Student: How does an antibody grip a surface where charged groups, aromatic rings and exposed backbone lie side by side? Any polar group it covers gives up water and needs a new partner. That is the problem posed by this site on a peptidase S24/S26A/S26B/S26C domain-containing protein.

The target sequence is: MQNAIAINQPIKTSQMLFGSDNINDFGNRVQSCRMEGDSMQPTIEPCEVVAFVDCGGRALTSGIYVYTMDAFGRPCLFIKRIEPLADGSLKIISDNHHYETFTLNTDELKDIKIHGRVVASLAVRRFV

The starting antibody Fv is: VH: QVQLVQSGAEVKKPGASVKVSCKASGYTFTFFKMHWVRQAPGQGLEWMGYINPHDGETKYAQNFQDRVTMTRDTSISTAYMELSRLRSDDTAVYYCARRKVRFKPIQGFHYWGQGTTVTVSS VL: DIVMSQSPSSLSASVGDRVTITCKSSQSLLVSYDGINLLAWYQQKPGKSPKLLIYWASTLESGVPDRFSGSGSGTDFTLTISSLQPEDFATYYCQQYYDDPTFGQGTKLEIK

Computed backbone of the complex, before any changes:
């Protein structure tokens, strides 16, 4: 039931963000999605396009990640700063202080799909 | 069921310290910040600060910055608030409180301890 | 700190009355992207801890009767009880959480 996540083909996103000279640094695996909501302000503004790369389905290092988890009775996409903890749980951080920092325990991690580590964002200014 | 059970009433003299405990149950203690709020007799509510039980990070309200210390013991799921150099105007009911949500903007304090009365008198 | 001013300080009313309590903040509590206001209303009875009634200015907490409603945006907010019941006699507080939380001074609602 989750609405379609607009993950663009990696080559186009890499070329848009890094130009053709940098395509090999991220390869053909750069994907993108739109930031919906304000939870990562001011780091990522609403409606920006974030670029992310495969991370093996795991958040092994601190950074910003794209993941899907069942919430509110349906799969939802999240973009959050994640800090992995020694006990295998994940500390989930919203850069917007109007959202709480919380932890996902190891049982909850079984139902989450981590799509990648965010490497860039693109501000989108529309003229149409 | 989320429960926050606080330590019993205290009577203190001016200049002393008081340490109030808040034992949490019904949830994973380290996953949510614990806030402290006090209420003087006949007065409104005053936020004192929070502790993040995961890593011990604290933030204190400006009025309490130099007198309050918030700690926790994760092995017994208990948060503590210690107020030093007590004055008669520190007489109040002290509450621990927790928010509920993880994926939405913050909503307010859904869970409250029963309160701990601290009386400061000569 | 964001200052919260409640009015009135006390109010006498009868069962069945409609009552309103106002709350003003010293700065806007509106999060413009989400269109929400970071304001809560609490009910507190003597000897009891506060009970969350309303969050985001107008959203009713689970289990709270629908005779309670919240309205307003920005700096001006109102709690309304549409038909007062005997169990509604209490003190009511507004609270902002746009920044470090601050509370209004309270409104004591007493039986006439």
């Amino acid at each position: 039931m989750q609405n379609a996540i607009a993950i663009n083909q990696p080559i186009k996103t890499s070329q848009m963000l890094f130009g053709s000279d940098n395509i090999n640094d991220f390869g053909n695996r750069v994907q993108s999605c739109r930031m919906e909501g304000d939870s990562m302000q001011p780091t990522i503004e609403p409606c920006e396009v974030v670029a992310f790369v495969d991370c093996g389905g795991r958040a092994l290092t601190s950074g910003i990640y794209v993941y899907t988890m069942d919430a509110f009775g349906r799969p939802c996409l999240f973009i959050k700063r994640i800090e992995p903890l020694a006990d295998g749980s994940l500390k989930i951080i919203s850069d917007n202080h109007h959202y709480e920092t919380f932890t996902l325990n190891t049982d909850e991690l079984k139902d989450i799909k981590i799509h990648g580590r965010v490497v860039a964002s693109l501000a989108v200014r529309r003229f149409v | 069921q989320v429960q926050l059970v606080q330590s019993g009433a205290e009577v203190k003299k001016p200049g002393a310290s008081v340490k109030v405990s808040c034992k949490a149950s019904g949830y994973t203690f380290t996953f949510f910040k614990m806030h402290w709020v006090r209420q003087a007799p006949g007065q409104g509510l005053e936020w004192m600060g929070y502790i993040n039980p995961h890593d011990g990070e604290t933030k204190y309200a400006q009025n309490f910055q130099d007198r309050v210390t918030m700690t926790r013991d994760t092995s017994i799921s208990t948060a503590y608030m210690e107020l030093s150099r007590l004055r008669s105007d520190d007489t109040a009911v002290y509450y621990c409180a927790r928010r509920k949500v993880r994926f939405k903007p913050i909503q307010g304090f859904h869970y409250w301890g029963q309160g701990t009365t601290v009386t400061v008198s000569s | 700190d964001i200052v919260m001013s409640q009015s009135p300080s006390s109010l006498s009313a009868s069962v069945g009355d409609r009552v309103t309590i106002t709350c003003k903040s010293s700065q806007s509590l509106l999060v413009s992207y989400d269109g929400i206001n970071l304001l809560a209303w609490y009910q507190q009875k003597p000897g009891k801890s506060p009970k969350l009634l309303i969050y985001w200015a107008s959203t009713l907490e689970s289990g709270v009767p629908d005779r309670f409603s919240g309205s307003g945006s920005g700096t001006d907010f109102t709690l309304t009880i549409s038909s007062l019941q005997p169990e509604d006699f209490a003190t009511y507080y507004c609270q902002q959480y746009y920044d470090d939380p601050t509370f209004g001074q309270g409104t004591k609602l007493e039986i006439k």

Tutor: We can compare variants with the parent, meaning the best design so far. All structures and changes in binding here are predictions, not measurements. Residues are numbered sequentially along each chain, not by an antibody scheme.

Student: Light-chain Tyr33, in CDR-L1, rests against the target's Gly37, Asp38 and Pro46. Does mutating tyrosine 33 to glutamine lose affinity?

Tutor: Yes, predicted affinity is lost. The variant's position on the target is uncertain, but a flexible amide probably covers that loop less well than a broad ring.

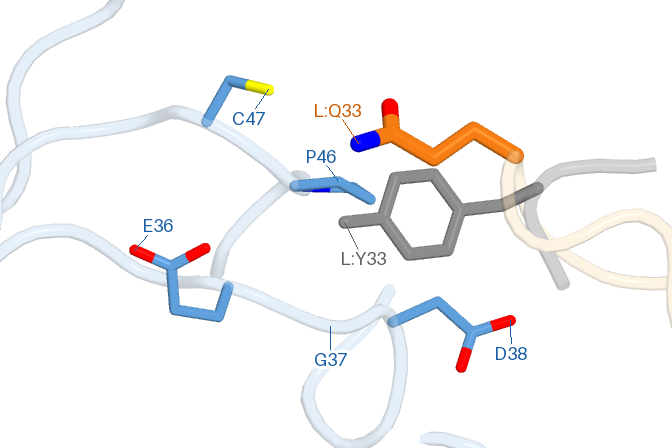
Light-chain tyrosine 33 (gray) to glutamine (orange), with target residues including Gly37, Asp38 and Pro46 in blue. Throughout, dashed lines are the polar contacts of just the one model drawn; the discussion ignores those that don't recur across predictions.

Student: At that same contact, which direction does binding move with light-chain tyrosine 33 to serine?

Tutor: Downward, in the prediction. No reliable structure emerges, though the result suggests that a hydroxyl without the ring's reach is not enough. Tyrosine stays.

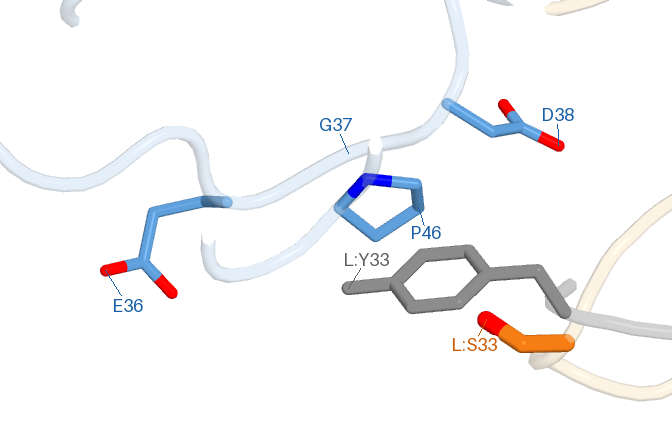
Light-chain tyrosine 33 to serine, beside target Gly37, Asp38 and Pro46.

Student: Heavy-chain Phe103, in CDR-H3, nestles among the target's Met69, Phe72, Phe78 and Phe102. True or false: phenylalanine 103 to leucine would outperform the parent.

Tutor: False, the two are predicted to roughly tie. Leucine keeps target Phe78 and Phe102 but lets go of Met69 and Phe72. Elsewhere, heavy-chain Phe31 meets target Glu108, and heavy-chain His54 meets target Thr103, which may offset the loss. The parent keeps phenylalanine.

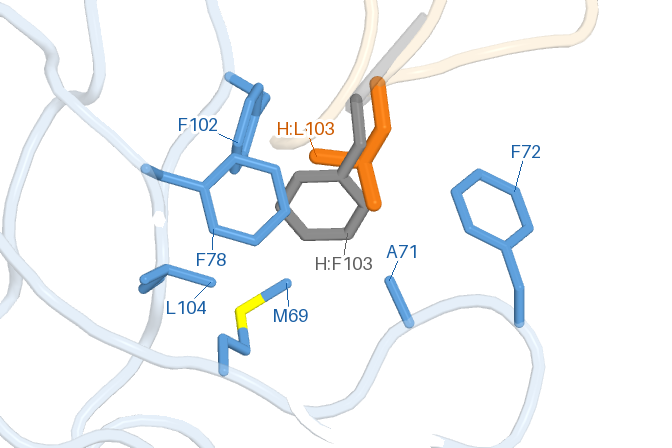
Heavy-chain phenylalanine 103 to leucine, among target Met69, Phe72, Phe78 and Phe102.

Student: Its neighbor, heavy-chain Lys104, lies against target Phe72. Should I prioritize lysine 104 to phenylalanine when choosing binders to make?

Tutor: No, deprioritize it; predicted binding falls. Pairing aromatic rings sounds attractive, but there is no dependable model of this complex, and the contacts don't explain the drop.

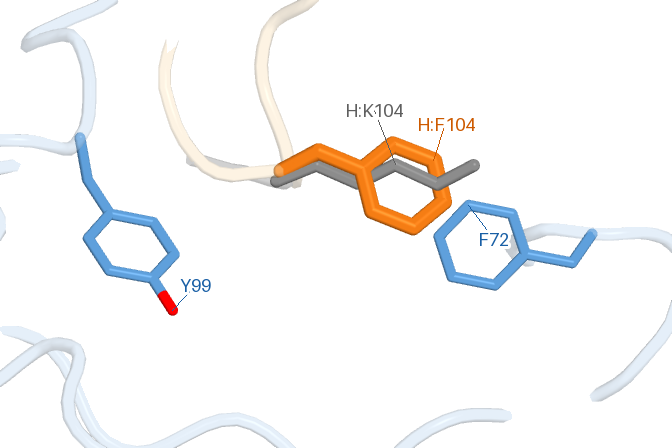
Heavy-chain lysine 104 to phenylalanine, near target Phe72 and Tyr99.

Student: Heavy-chain Pro105 touches target Tyr99. Evaluate proline 105 to lysine: better binder, worse binder, or equivalent?

Tutor: A better binder, as modelled, and it becomes the parent. Lysine still touches Tyr99, and it also lies along target His98 and forms a salt bridge with target Asp38. It probably suits this spot because its hydrocarbon stem can cover the rings while its positive tip reaches the acid.

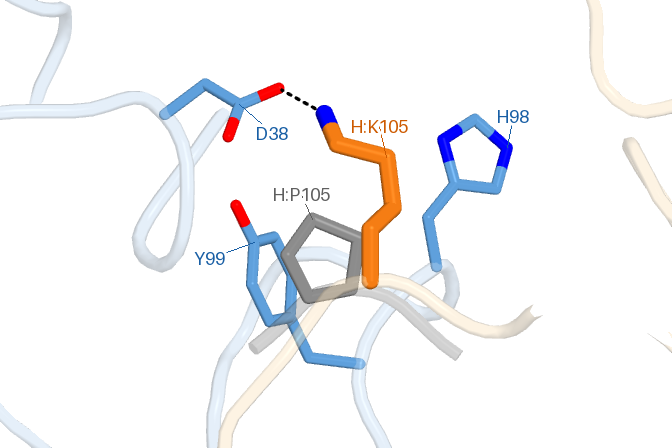
Heavy-chain proline 105 to lysine, with target Asp38, His98 and Tyr99.

Student: Light-chain Val31, in CDR-L1, only grazes target Asp38 and His98. How would valine 31 to tryptophan change engagement?

Tutor: It is expected to weaken engagement greatly. The new contacts are uncertain, but one plausible reading is that the space beside valine cannot hold an indole ring.

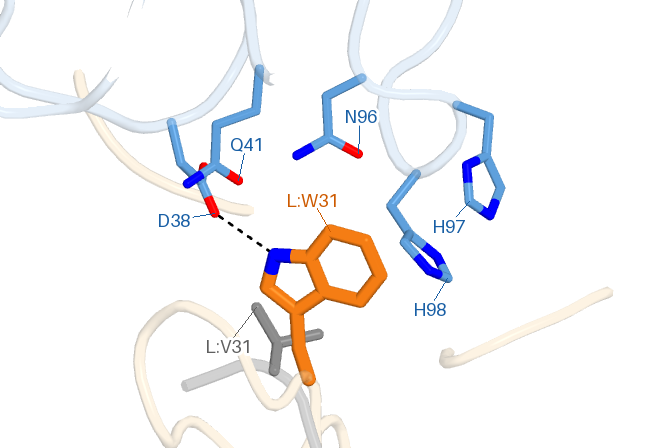
Light-chain valine 31 to tryptophan, near target Asp38, His97 and His98.

Student: In this parent, light-chain Tyr33 covers target Gly37, Asp38 and Pro46 and also hydrogen-bonds to the Gly37 backbone. Does the tyrosine 33 to arginine variant lose affinity?

Tutor: Yes, the computed loss is large, and the variant cannot be placed with confidence. A positive charge near target Asp38 apparently cannot replace the ring's fit.

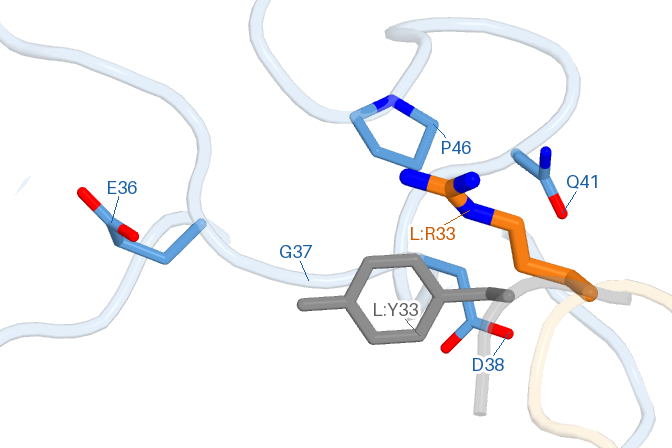
Light-chain tyrosine 33 to arginine, beside target Glu36, Gly37, Asp38 and Pro46.

Student: Heavy-chain Asp55, in CDR-H2, forms a salt bridge with target Lys91. Which direction does binding move with aspartate 55 to tyrosine?

Tutor: Sharply downward, by prediction. The resulting arrangement is unclear. Tyrosine removes the charge that pairs with the lysine and adds bulk, and either could be responsible.

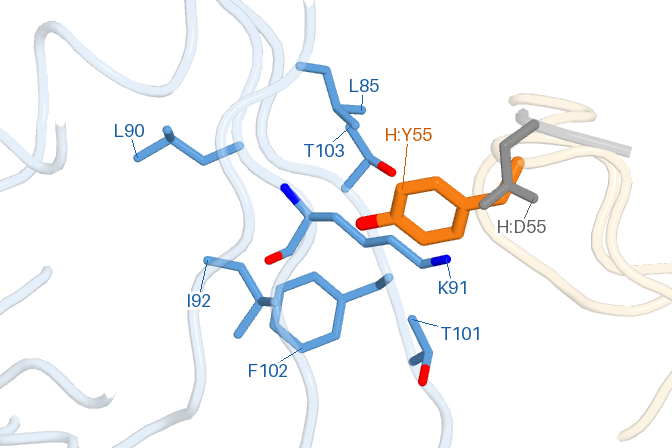
Heavy-chain aspartate 55 to tyrosine, with the variant laid onto the parent's pose near target Leu85, Lys91 and Thr103.

Student: Heavy-chain Lys33, in CDR-H1, scarcely reaches target Glu100. True or false: lysine 33 to arginine would outperform the parent.

Tutor: True, it is predicted to outperform it, and the mutation is carried forward. Arginine lies against target Glu100 and Thr101 and hydrogen-bonds to Thr101. Heavy-chain His54 also gains hydrogen bonds to target Asp87 and Ser89, while heavy-chain Phe31 meets target Glu108. Since the charge is unchanged, the gain likely comes from arginine's longer reach and flat, hydrogen-bonding tip.

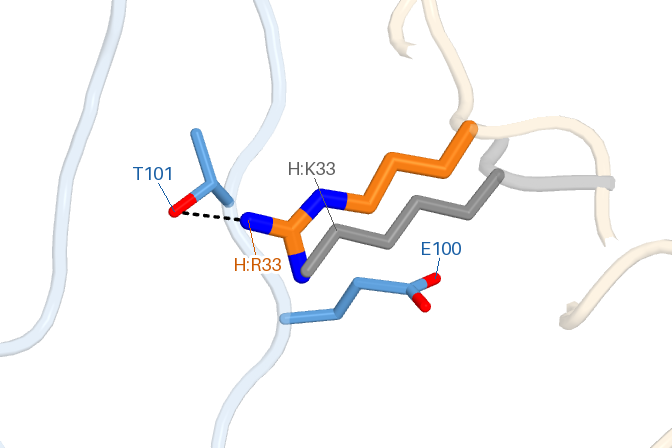
Heavy-chain lysine 33 to arginine, with target Glu100 and Thr101.

Student: Light-chain Tyr98, in CDR-L3, leans on target His98, and its backbone hydrogen-bonds to target His97 and His98. Should I prioritize tyrosine 98 to asparagine?

Tutor: No particular reason; predicted binding is about the same, so tyrosine remains. The backbone bonds survive, and asparagine trades ring packing for a hydrogen bond to His98. The backbone may be doing much of the work here.

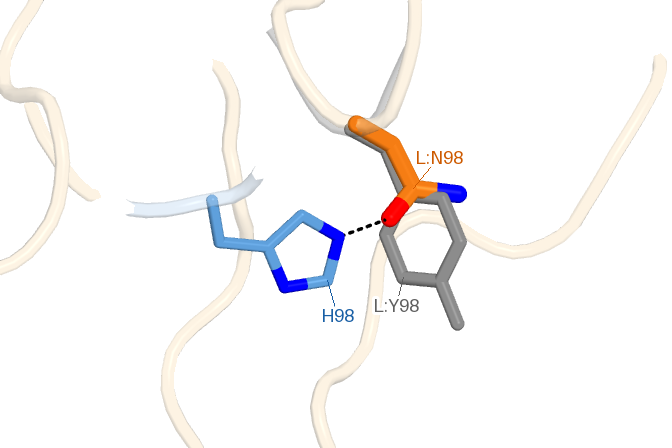
Light-chain tyrosine 98 to asparagine, beside target His98.

Student: Light-chain Tyr33 still sits over target Gly37, Asp38 and Pro46, bonded to the Gly37 backbone. Evaluate tyrosine 33 to aspartate: better, worse, or equivalent?

Tutor: A far worse binder in the prediction, with no trustworthy placement. Like glutamine, serine and arginine, aspartate lacks the aromatic ring, which is the likely common problem. It may also repel target Asp38.

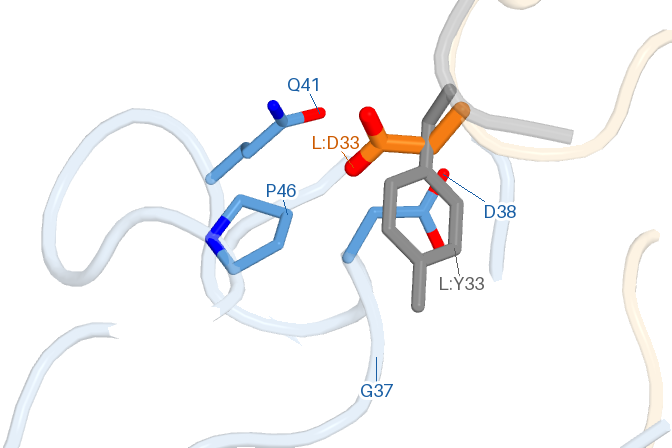
Light-chain tyrosine 33 to aspartate, near target Gly37, Asp38 and Pro46.

Student: Heavy-chain Lys105 now pairs with target Asp38, lies along His98 and Tyr99, and hydrogen-bonds to Tyr99. How would changing lysine 105 back to proline affect engagement?

Tutor: It weakens modelled engagement, so lysine stays. Proline keeps only the packing against Tyr99. Heavy-chain Arg99 also loses its packing against target Glu100, and the hydrogen bond from light-chain Tyr33 shifts from the target's Gly37 backbone to that of Glu36. This supports the idea that lysine's reach and charge matter here.

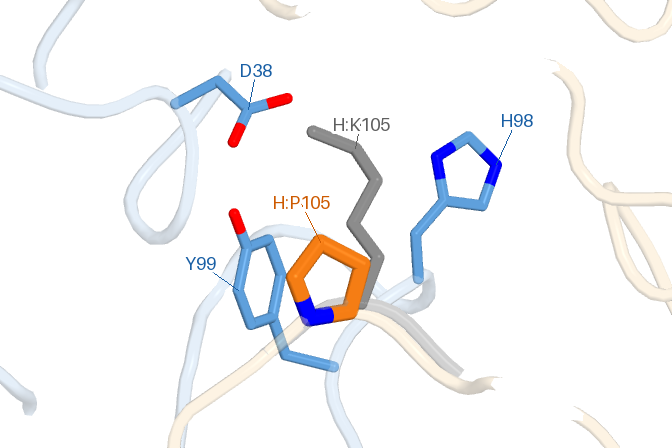
Heavy-chain lysine 105 to proline, with target Asp38, His98 and Tyr99.

Student: Heavy-chain Phe31, in CDR-H1, rests against target Asn105 and Glu108. Does the phenylalanine 31 to asparagine variant lose affinity?

Tutor: No, it gains a great deal of predicted affinity and becomes the parent. Asparagine hydrogen-bonds to Glu108, and its backbone bonds to the backbone of target Thr103. A small amide probably suits these polar surroundings better than a greasy ring, and may let the backbones approach each other.

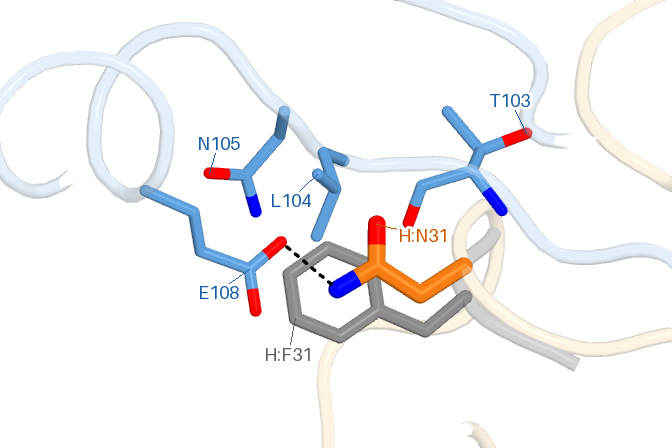
Heavy-chain phenylalanine 31 to asparagine, with target Thr103, Asn105 and Glu108.

Student: Heavy-chain Arg102, in CDR-H3, lies against target Phe102, hydrogen-bonds to the target's Thr103 backbone and forms a salt bridge with its Glu108. True or false: arginine 102 to phenylalanine would outperform the parent.

Tutor: False, it is predicted to underperform badly. Phenylalanine finds no lasting contact with the target. Heavy-chain Arg33 also loses its packing against target Glu100 and its bond to Thr101, and heavy-chain His35 loses its bond to Glu100. Arginine 102 therefore seems to steady the surrounding interface as well as making its own contacts.

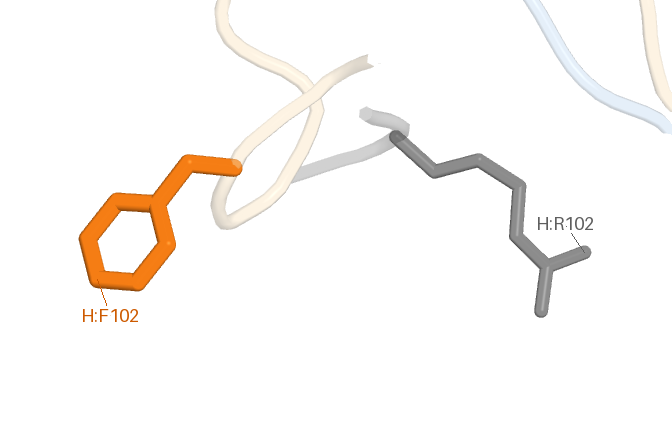
Heavy-chain arginine 102 to phenylalanine, with the parent laid onto the variant's pose and no target residue close enough to draw.

Student: Which design ranks highest overall?

Tutor: The one combining three heavy-chain mutations: proline 105 to lysine, lysine 33 to arginine and phenylalanine 31 to asparagine. It is predicted to bind far better than the start, and its interface is modelled with confidence.

Its sequence is: VH: QVQLVQSGAEVKKPGASVKVSCKASGYTFTNFRMHWVRQAPGQGLEWMGYINPHDGETKYAQNFQDRVTMTRDTSISTAYMELSRLRSDDTAVYYCARRKVRFKKIQGFHYWGQGTTVTVSS VL: DIVMSQSPSSLSASVGDRVTITCKSSQSLLVSYDGINLLAWYQQKPGKSPKLLIYWASTLESGVPDRFSGSGSGTDFTLTISSLQPEDFATYYCQQYYDDPTFGQGTKLEIK

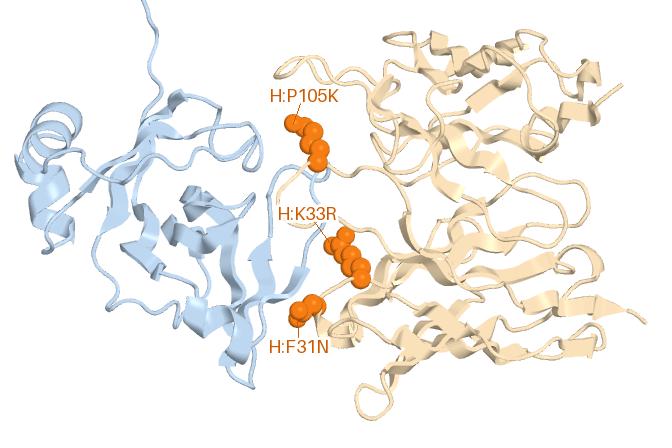
The whole final complex, with the target pale blue, the binder pale orange and side chains that differ from the start as orange spheres.

Student: So what does this target want from a binder?

Tutor: The predictions favor long, positive side chains near its acids: heavy-chain Arg33 and Arg99 at target Glu100, heavy-chain Arg102 at Glu108, and heavy-chain Lys105 at Asp38. Target Lys91 calls for the opposite charge, supplied by heavy-chain Asp55 and Glu57. At heavy-chain position 31, a small hydrogen-bonding amide is favored over a ring.

They also favor tyrosine at light-chain position 33, covering the target's Gly37 loop. Heavy-chain position 103 faces a hydrophobic cluster and accepts phenylalanine or leucine, while light-chain position 98, which bonds through its backbone, accepts tyrosine or asparagine.

They argue against swapping light-chain Tyr33 for a polar or charged side chain with no ring, and against placing bulky aromatics at light-chain position 31 or heavy-chain positions 55, 102 and 104.